# Fitting a minibinder to a Halieaceae metal-binding protein

A surface that mixes cysteines, methionines, exposed backbone and charged side chains poses a double problem: a binder must cover the nonpolar groups while giving the polar ones partners to replace the water they lose. The target here, a metal-binding protein from Halieaceae, presents such a site, built mostly from loops.

Target sequence: MKMRAHTLAILIGLLLAPRVMASDSQEITLMKVYKSETCGCCLHWMAHLEEHQISSEGVHPQNLASFKEAFGIAPQFQSCHTGVIDDRFVFEGHVPAKHIKQFLESPPSGAIGLSVPGMPVGSPGMEIGDRFDPYTVVQLNADGTTQPFAQISTPSDQF

Starting minibinder, 64 residues: MITLEEALEFFPDMESEMEAFYPGKGGRLTEDDLRIFFDVQNSYSEDYTEELEEEFEEFLERFR

Predicted complex (target, then binder):
Amino acid sequence: MKMRAHTLAILIGLLLAPRVMASDSQEITLMKVYKSETCGCCLHWMAHLEEHQISSEGVHPQNLASFKEAFGIAPQFQSCHTGVIDDRFVFEGHVPAKHIKQFLESPPSGAIGLSVPGMPVGSPGMEIGDRFDPYTVVQLNADGTTQPFAQISTPSDQF
Amino acid sequence: MITLEEALEFFPDMESEMEAFYPGKGGRLTEDDLRIFFDVQNSYSEDYTEELEEEFEEFLERFR
């Protein structure tokens, strides 16, 4: 009887689906990380994200600079990689997971995302011993304006 | 001082990373800048070797 095997497959699927939906619908955050194939500091940033419950996967576009321009990221706010969530919010550079979560919990009106311009030493994925360059997490807005989101003066400000 | 073009001779597949590393610095890099860049790029790599370190130091000698 072909119907019994079909019924068993449905029950197994139902058990997996509710658990996945309940777990994923509230806490899933998948960061698509647009980077060069060889970027080591990008992989370190992705490890930082994973440690803070932000899943990520690398994407290697043919022209990364054109991709950043398409998202409206002005050159002075660019970094080595561009993170994207939901094809909507950008996280340019070594943005701490703390600030990514703060932004996503209550996105500011008119904001498209955050940027940590350049590659500040000591930012997530740029750790070298006890060296630390203070930096600003910058909010990027759809109208092309920017504003400070957070000031990172010491390493503990990133957590 | 080391230009972005000169740095890319050692890091040829890392133009995006190098350009992001120096936004607004005008492409003037120090040996310490390149040391930091080398170290962060290789901290995740299984391909780091003493030979790669020696090649990097030989590259830096060009600018001394």

All structures here are computed, so every effect on binding is a prediction rather than a measurement. Each variant is made from the best design so far, called the current lead, and compared with it.

## Phe21Ile and Asp39Phe

Versus the starting design, this variant is predicted to bind worse. Binder Phe21, in helix 2, rests against target Met119 and Met126, while binder Asp39, in helix 3, grazes target Ile128. Isoleucine may cover the methionines less well than an aromatic ring, but the variant cannot be placed reliably and either substitution could be responsible.

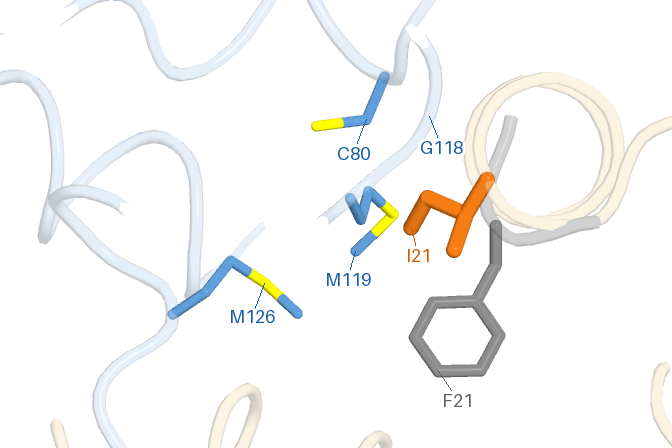
Phe21Ile laid onto the earlier pose, with the old side chain gray, the new one orange, and target residues, including Met119 and Met126, blue. These views use one predicted model apiece and draw its polar contacts as dashes; a bond that most other predictions lack is treated as absent in the text.

## Glu17Trp

If Glu17Trp is tested, it should come out behind the current lead. Binder Glu17, in helix 2, hydrogen-bonds to target Ser36 and lies against target Cys39 and Cys80. The variant's pose is uncertain, but a bulky indole is probably a poor replacement for a flexible hydrogen-bond acceptor.

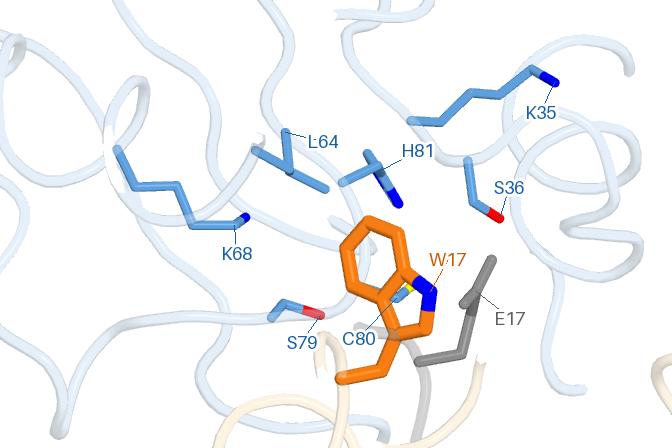
Glu17Trp laid onto the earlier pose, near target Ser36, Ser79 and Cys80.

## Met14Asn, Val40Ile and Gln41Glu

Consider these substitutions together: they help predicted binding, and the variant becomes the current lead. In a binder loop, Asn14 replaces methionine's packing against target Thr38 with a hydrogen bond to its backbone. In helix 3, Ile40 keeps contact with target Cys41 and Met126 but gives up Ile128. Binder Glu41 bonds to the backbone of target Gly40 and Cys41, where glutamine reached only Gly40.

A carboxylate plausibly suits these backbone NH groups near the start of a target helix, although no substitution can be credited alone. Elsewhere, binder Glu17 gains a bond to the target's Cys39 backbone, binder Lys25 pairs with target Asp133, and binder Asp39 settles against target Ile128.

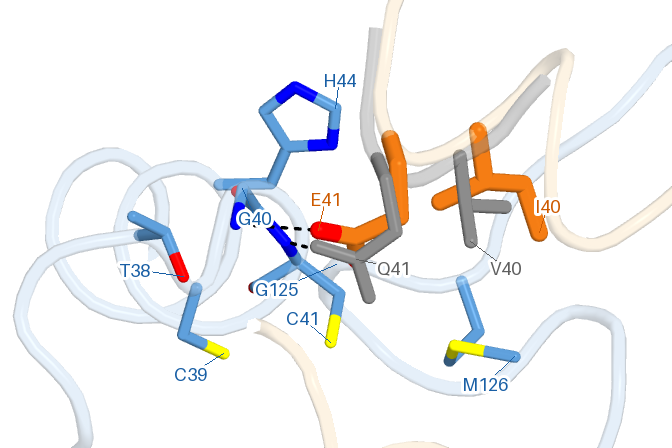
Val40Ile and Gln41Glu beside target Gly40, Cys41 and Met126.

## Glu17Arg, Asp32Arg and Glu41Gln

Benchmarked against the current lead, this variant ranks far lower for predicted binding. It removes the hydrogen-bonding carboxylates at binder positions 17 and 41, along with Asp32 in helix 3, which forms a salt bridge with target Arg131. Repulsion between arginines may contribute, though no dependable pose is available to check.

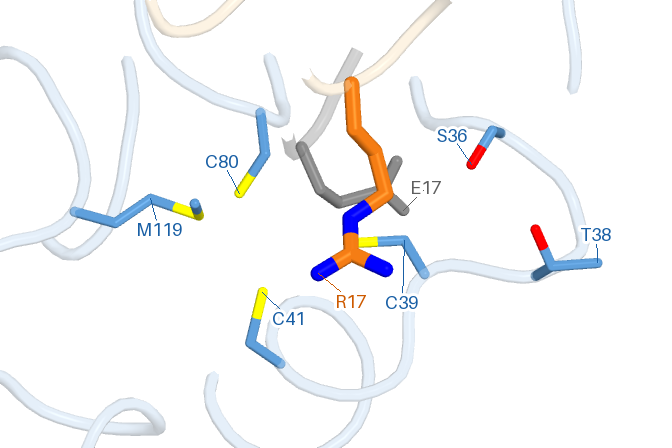
Glu17Arg near target Ser36, Cys39 and Cys80.

## Glu17Ala and Tyr44Val

Engineered into the current lead, this pair is expected to loosen binding. Binder Ala17 keeps none of glutamate's hydrogen bonds or packing. In a binder loop, Val44 loses tyrosine's contact with target His44 and only brushes target Ile128. Both side chains appear too short for the original contacts.

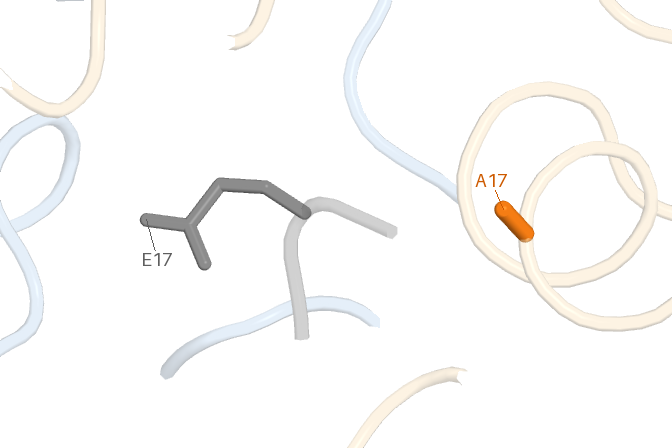
Glu17Ala, with the old binder laid onto the new pose and no target residue close enough to draw.

## Asn14Leu and Glu17Val

According to the prediction, these substitutions make the binder far worse at holding the target. Binder Asn14 and Glu17 hydrogen-bond along the target loop containing Ser36, Thr38 and Cys39. Hydrocarbon side chains cannot do this, which is a likely explanation, although the variant's placement is unresolved.

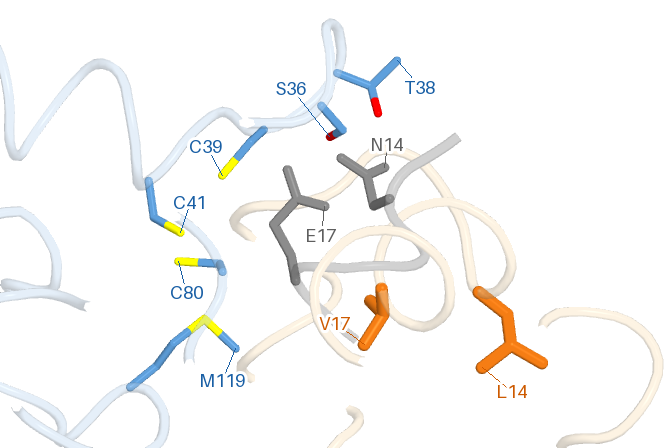
Glu17Val and Asn14Leu near target Ser36, Thr38 and Cys39.

## Phe37Lys

Versus the current lead, Phe37Lys is modelled to bind about equally well and is not kept. This helix 3 position loses its contact with target Met119. Other contacts shift: binder Phe21 leaves target Met126, for example, while binder Pro23 meets target Gln76 and Gly118. The gains and losses may cancel.

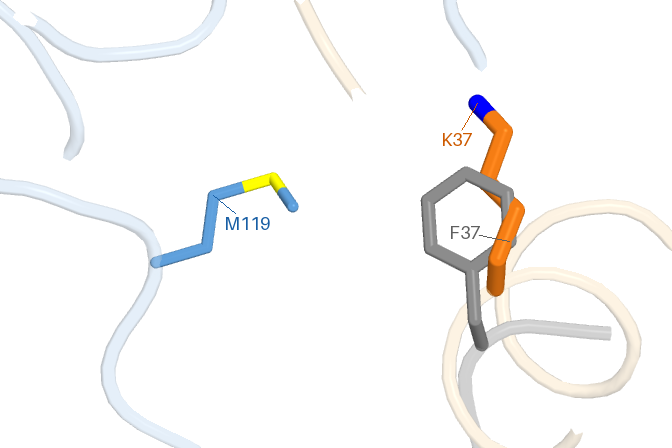
Phe37Lys beside target Met119.

## Asp32Asn, Glu41Met and Ser43Thr

If tested, this variant is expected to fall behind the current lead. Binder Asn32 lacks the charge that pairs with target Arg131, and binder Met41 lacks the carboxylate that engages the target backbone. Threonine might also disturb the hydrogen bond from Ser43, in helix 3, to target His44. The pose is uncertain, and these effects cannot be separated.

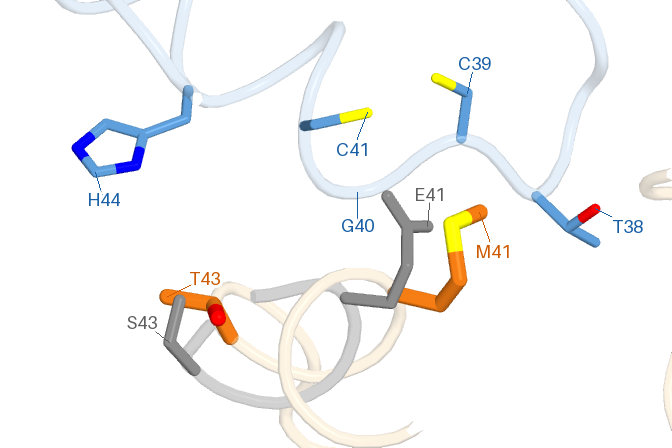
Glu41Met and Ser43Thr near target Gly40, Cys41 and His44.

## Ala20Leu, Phe21Tyr and Lys25Met

Take next these helix 2 substitutions, which hurt predicted binding severely. Binder Ala20 sits against target Ser79, Cys80 and Met119, where leucine may not fit. Binder Tyr21 could bring a hydroxyl against the target's methionines, and binder Met25 cannot form a salt bridge with target Asp133. Without a trustworthy pose, each remains only a possible cause.

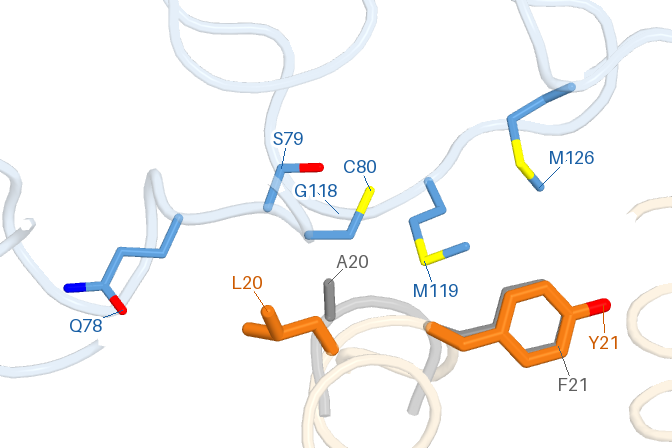
Ala20Leu and Phe21Tyr near target Ser79, Cys80, Met119 and Met126.

## Asp39Ala and Glu41His

Set against the current lead, this variant ranks lower for computed binding. Binder Ala39 scarcely reaches target Ile128. Binder His41 only skims target Thr38 and Gly40, losing glutamate's hydrogen bonds to the backbone. Either loss could matter.

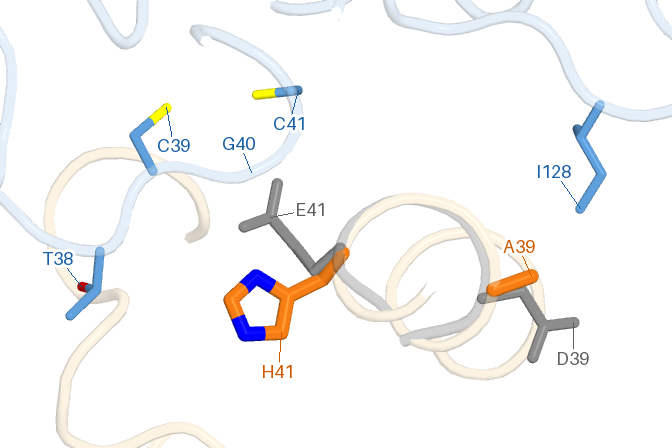
Glu41His and Asp39Ala with target Gly40, Cys41 and Ile128.

## Lys25Arg

Built into the current lead, Lys25Arg tightens predicted binding and is carried forward. Both side chains form a salt bridge with target Asp133, so the contacts alone do not explain the gain. Arginine's longer reach and flat guanidinium group may give better pairing geometry.

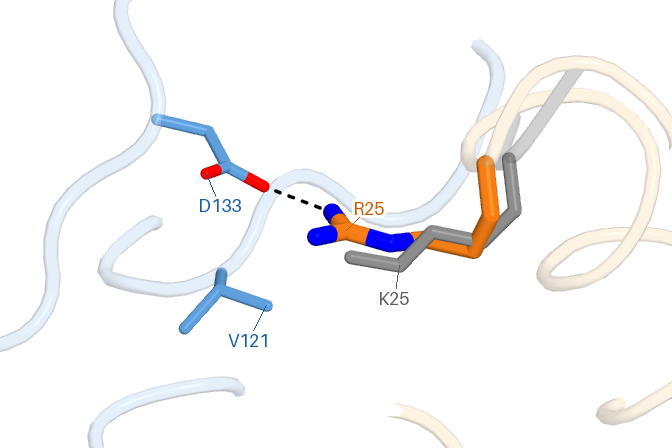
Lys25Arg beside target Val121 and Asp133.

## Ser16Val and Asp39His

According to the prediction, this pair makes the binder better at holding the target, and both substitutions join the current lead. In helix 2, Val16 packs against target Cys80, which serine hardly touched. Binder His39 retains the contact with target Ile128, while binder Asp13 and Glu41 add packing against target Thr38 and Cys41, respectively. Better nonpolar coverage may help, but neither substitution is tested alone.

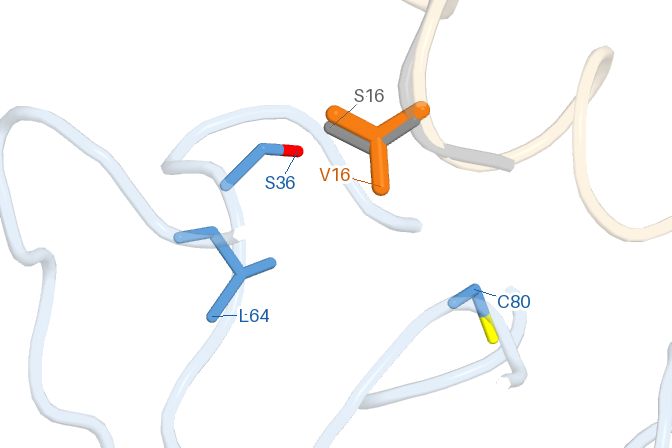
Ser16Val near target Ser36, Leu64 and Cys80.

## Arg25His

Versus the current lead, Arg25His is predicted to bind far worse. The salt bridge to target Asp133 disappears, and no lasting contact replaces it. Histidine, shorter and mostly neutral, probably lacks both the reach and the charge.

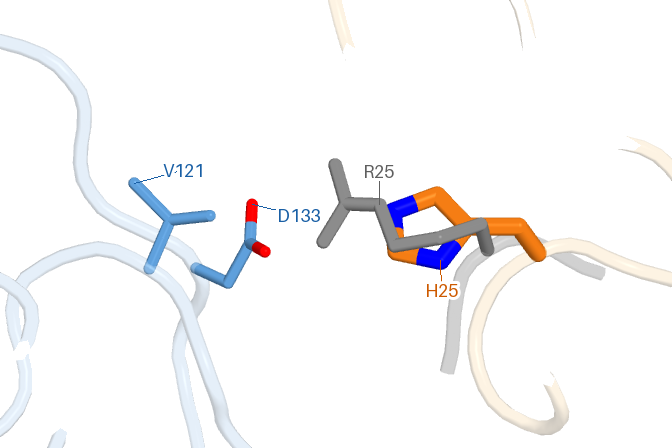
Arg25His beside target Val121 and Asp133.

## Tyr44Phe

If Tyr44Phe is tested, it should come out roughly level with the current lead, which keeps tyrosine. Either ring lies against target Leu43 and His44, suggesting that the hydroxyl contributes little.

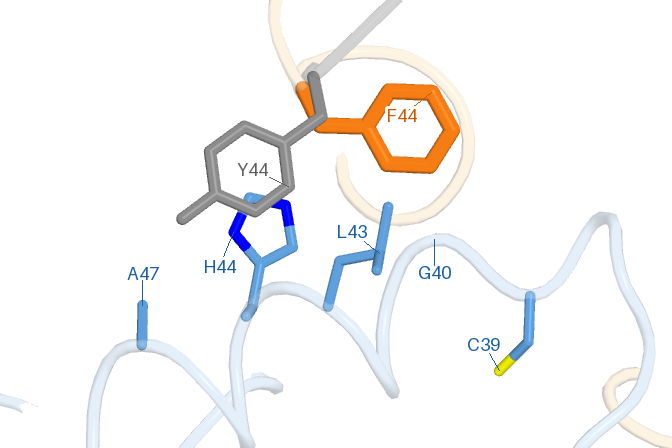
Tyr44Phe beside target Leu43 and His44.

## Arg25Lys

Consider the return to lysine: it hurts predicted binding. The salt bridge with target Asp133 survives, so positive charge alone does not seem to account for arginine's advantage.

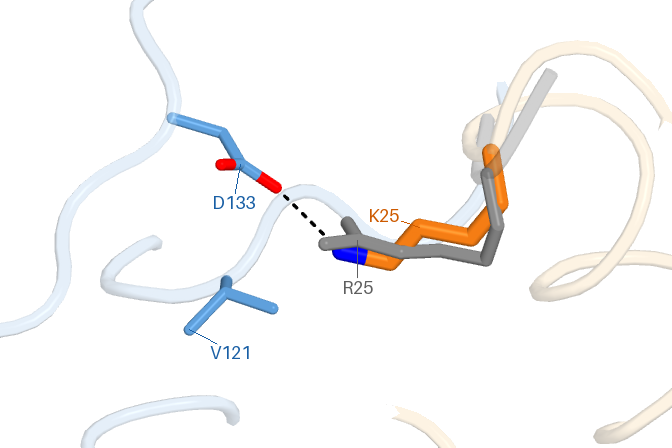
Arg25Lys beside target Val121 and Asp133.

## Arg25Tyr

Benchmarked against the current lead, Arg25Tyr ranks lower for predicted binding. Tyrosine hydrogen-bonds to target Arg131 and Asp133 and leans on the former. Target Arg131 switches its salt bridge from binder Asp32 to Asp33, and binder Ile36 loses contact with target Val121. The neutral hydrogen bonds apparently do not repay the lost ion pair and packing.

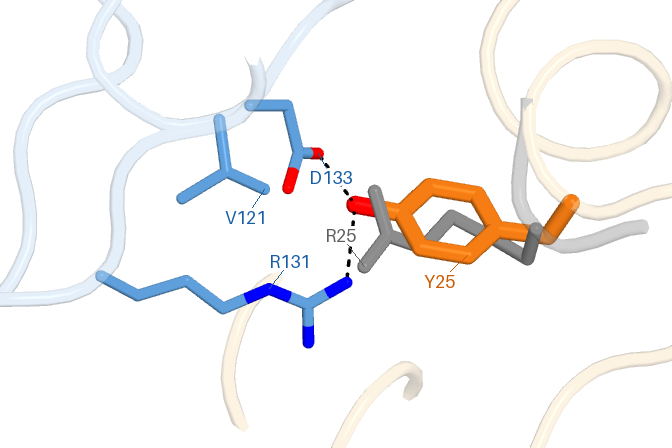
Arg25Tyr with target Val121, Arg131 and Asp133.

## Arg25Lys and Tyr44Phe

Engineered into the current lead, this pair loosens modelled binding. Binder Lys25 now has no persistent target contact, while binder Phe44 still covers target Leu43 and His44. The earlier single substitutions point to lysine as the likely cause.

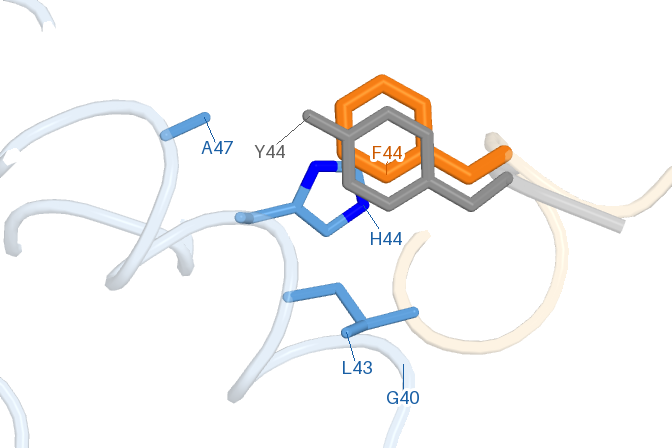
Tyr44Phe near target Gly40, Leu43 and His44.

## Ser45Tyr

According to the prediction, Ser45Tyr improves the binder's hold on the target, and it is kept. Serine at this loop position makes no stable contact. Tyrosine lies against target Gly40 and Leu43 and hydrogen-bonds to the backbone of target Thr38. Its long, hydroxyl-tipped ring appears to extend the interface by serving nonpolar and polar groups at once.

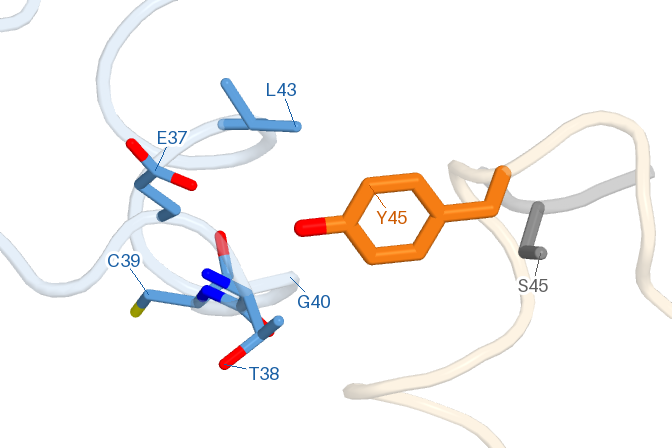
Ser45Tyr beside target Thr38, Gly40 and Leu43.

## What the target asks of a binder

The best design carries Met14Asn, Ser16Val, Lys25Arg, Asp39His, Val40Ile, Gln41Glu and Ser45Tyr. It is predicted to bind far better than the start, with a confidently modelled interface.

Final sequence: MITLEEALEFFPDNEVEMEAFYPGRGGRLTEDDLRIFFHIENSYYEDYTEELEEEFEEFLERFR

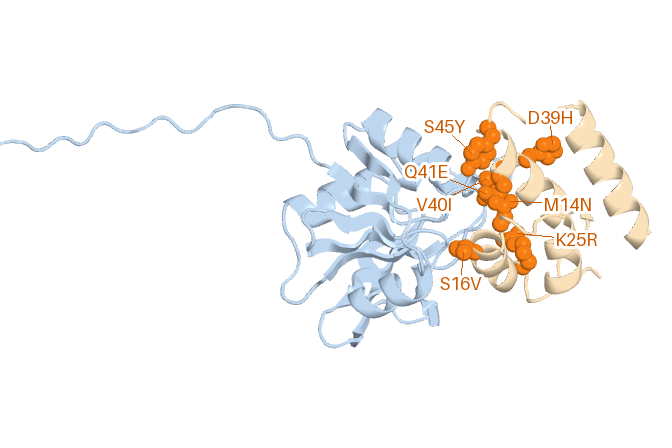
The final complex, with the target pale blue, the binder pale orange, and side chains that differ from the start as orange spheres.

The predictions favor hydrogen-bonding partners for the target stretch from Ser36 to Cys41, supplied by binder Asn14, Glu17, Glu41 and Tyr45. They also favor complementary charges, with binder Arg25 facing target Asp133 and binder Asp32 facing target Arg131. Nonpolar binder residues Val16, Ala20, Phe21, Ile36 and Ile40 cover the target's cysteines, methionines and nearby aliphatic groups. Either tyrosine or phenylalanine serves at binder position 44, and position 37 tolerates lysine.

Single substitutions give the clearest support to binder Glu17, Arg25 and Tyr45; the other preferences rest largely on grouped changes and modelled contacts. The predictions argue against replacing Glu17 or Arg25, the latter even with lysine, and more tentatively against removing the carboxylates at binder positions 32 and 41 or adding bulk at position 20.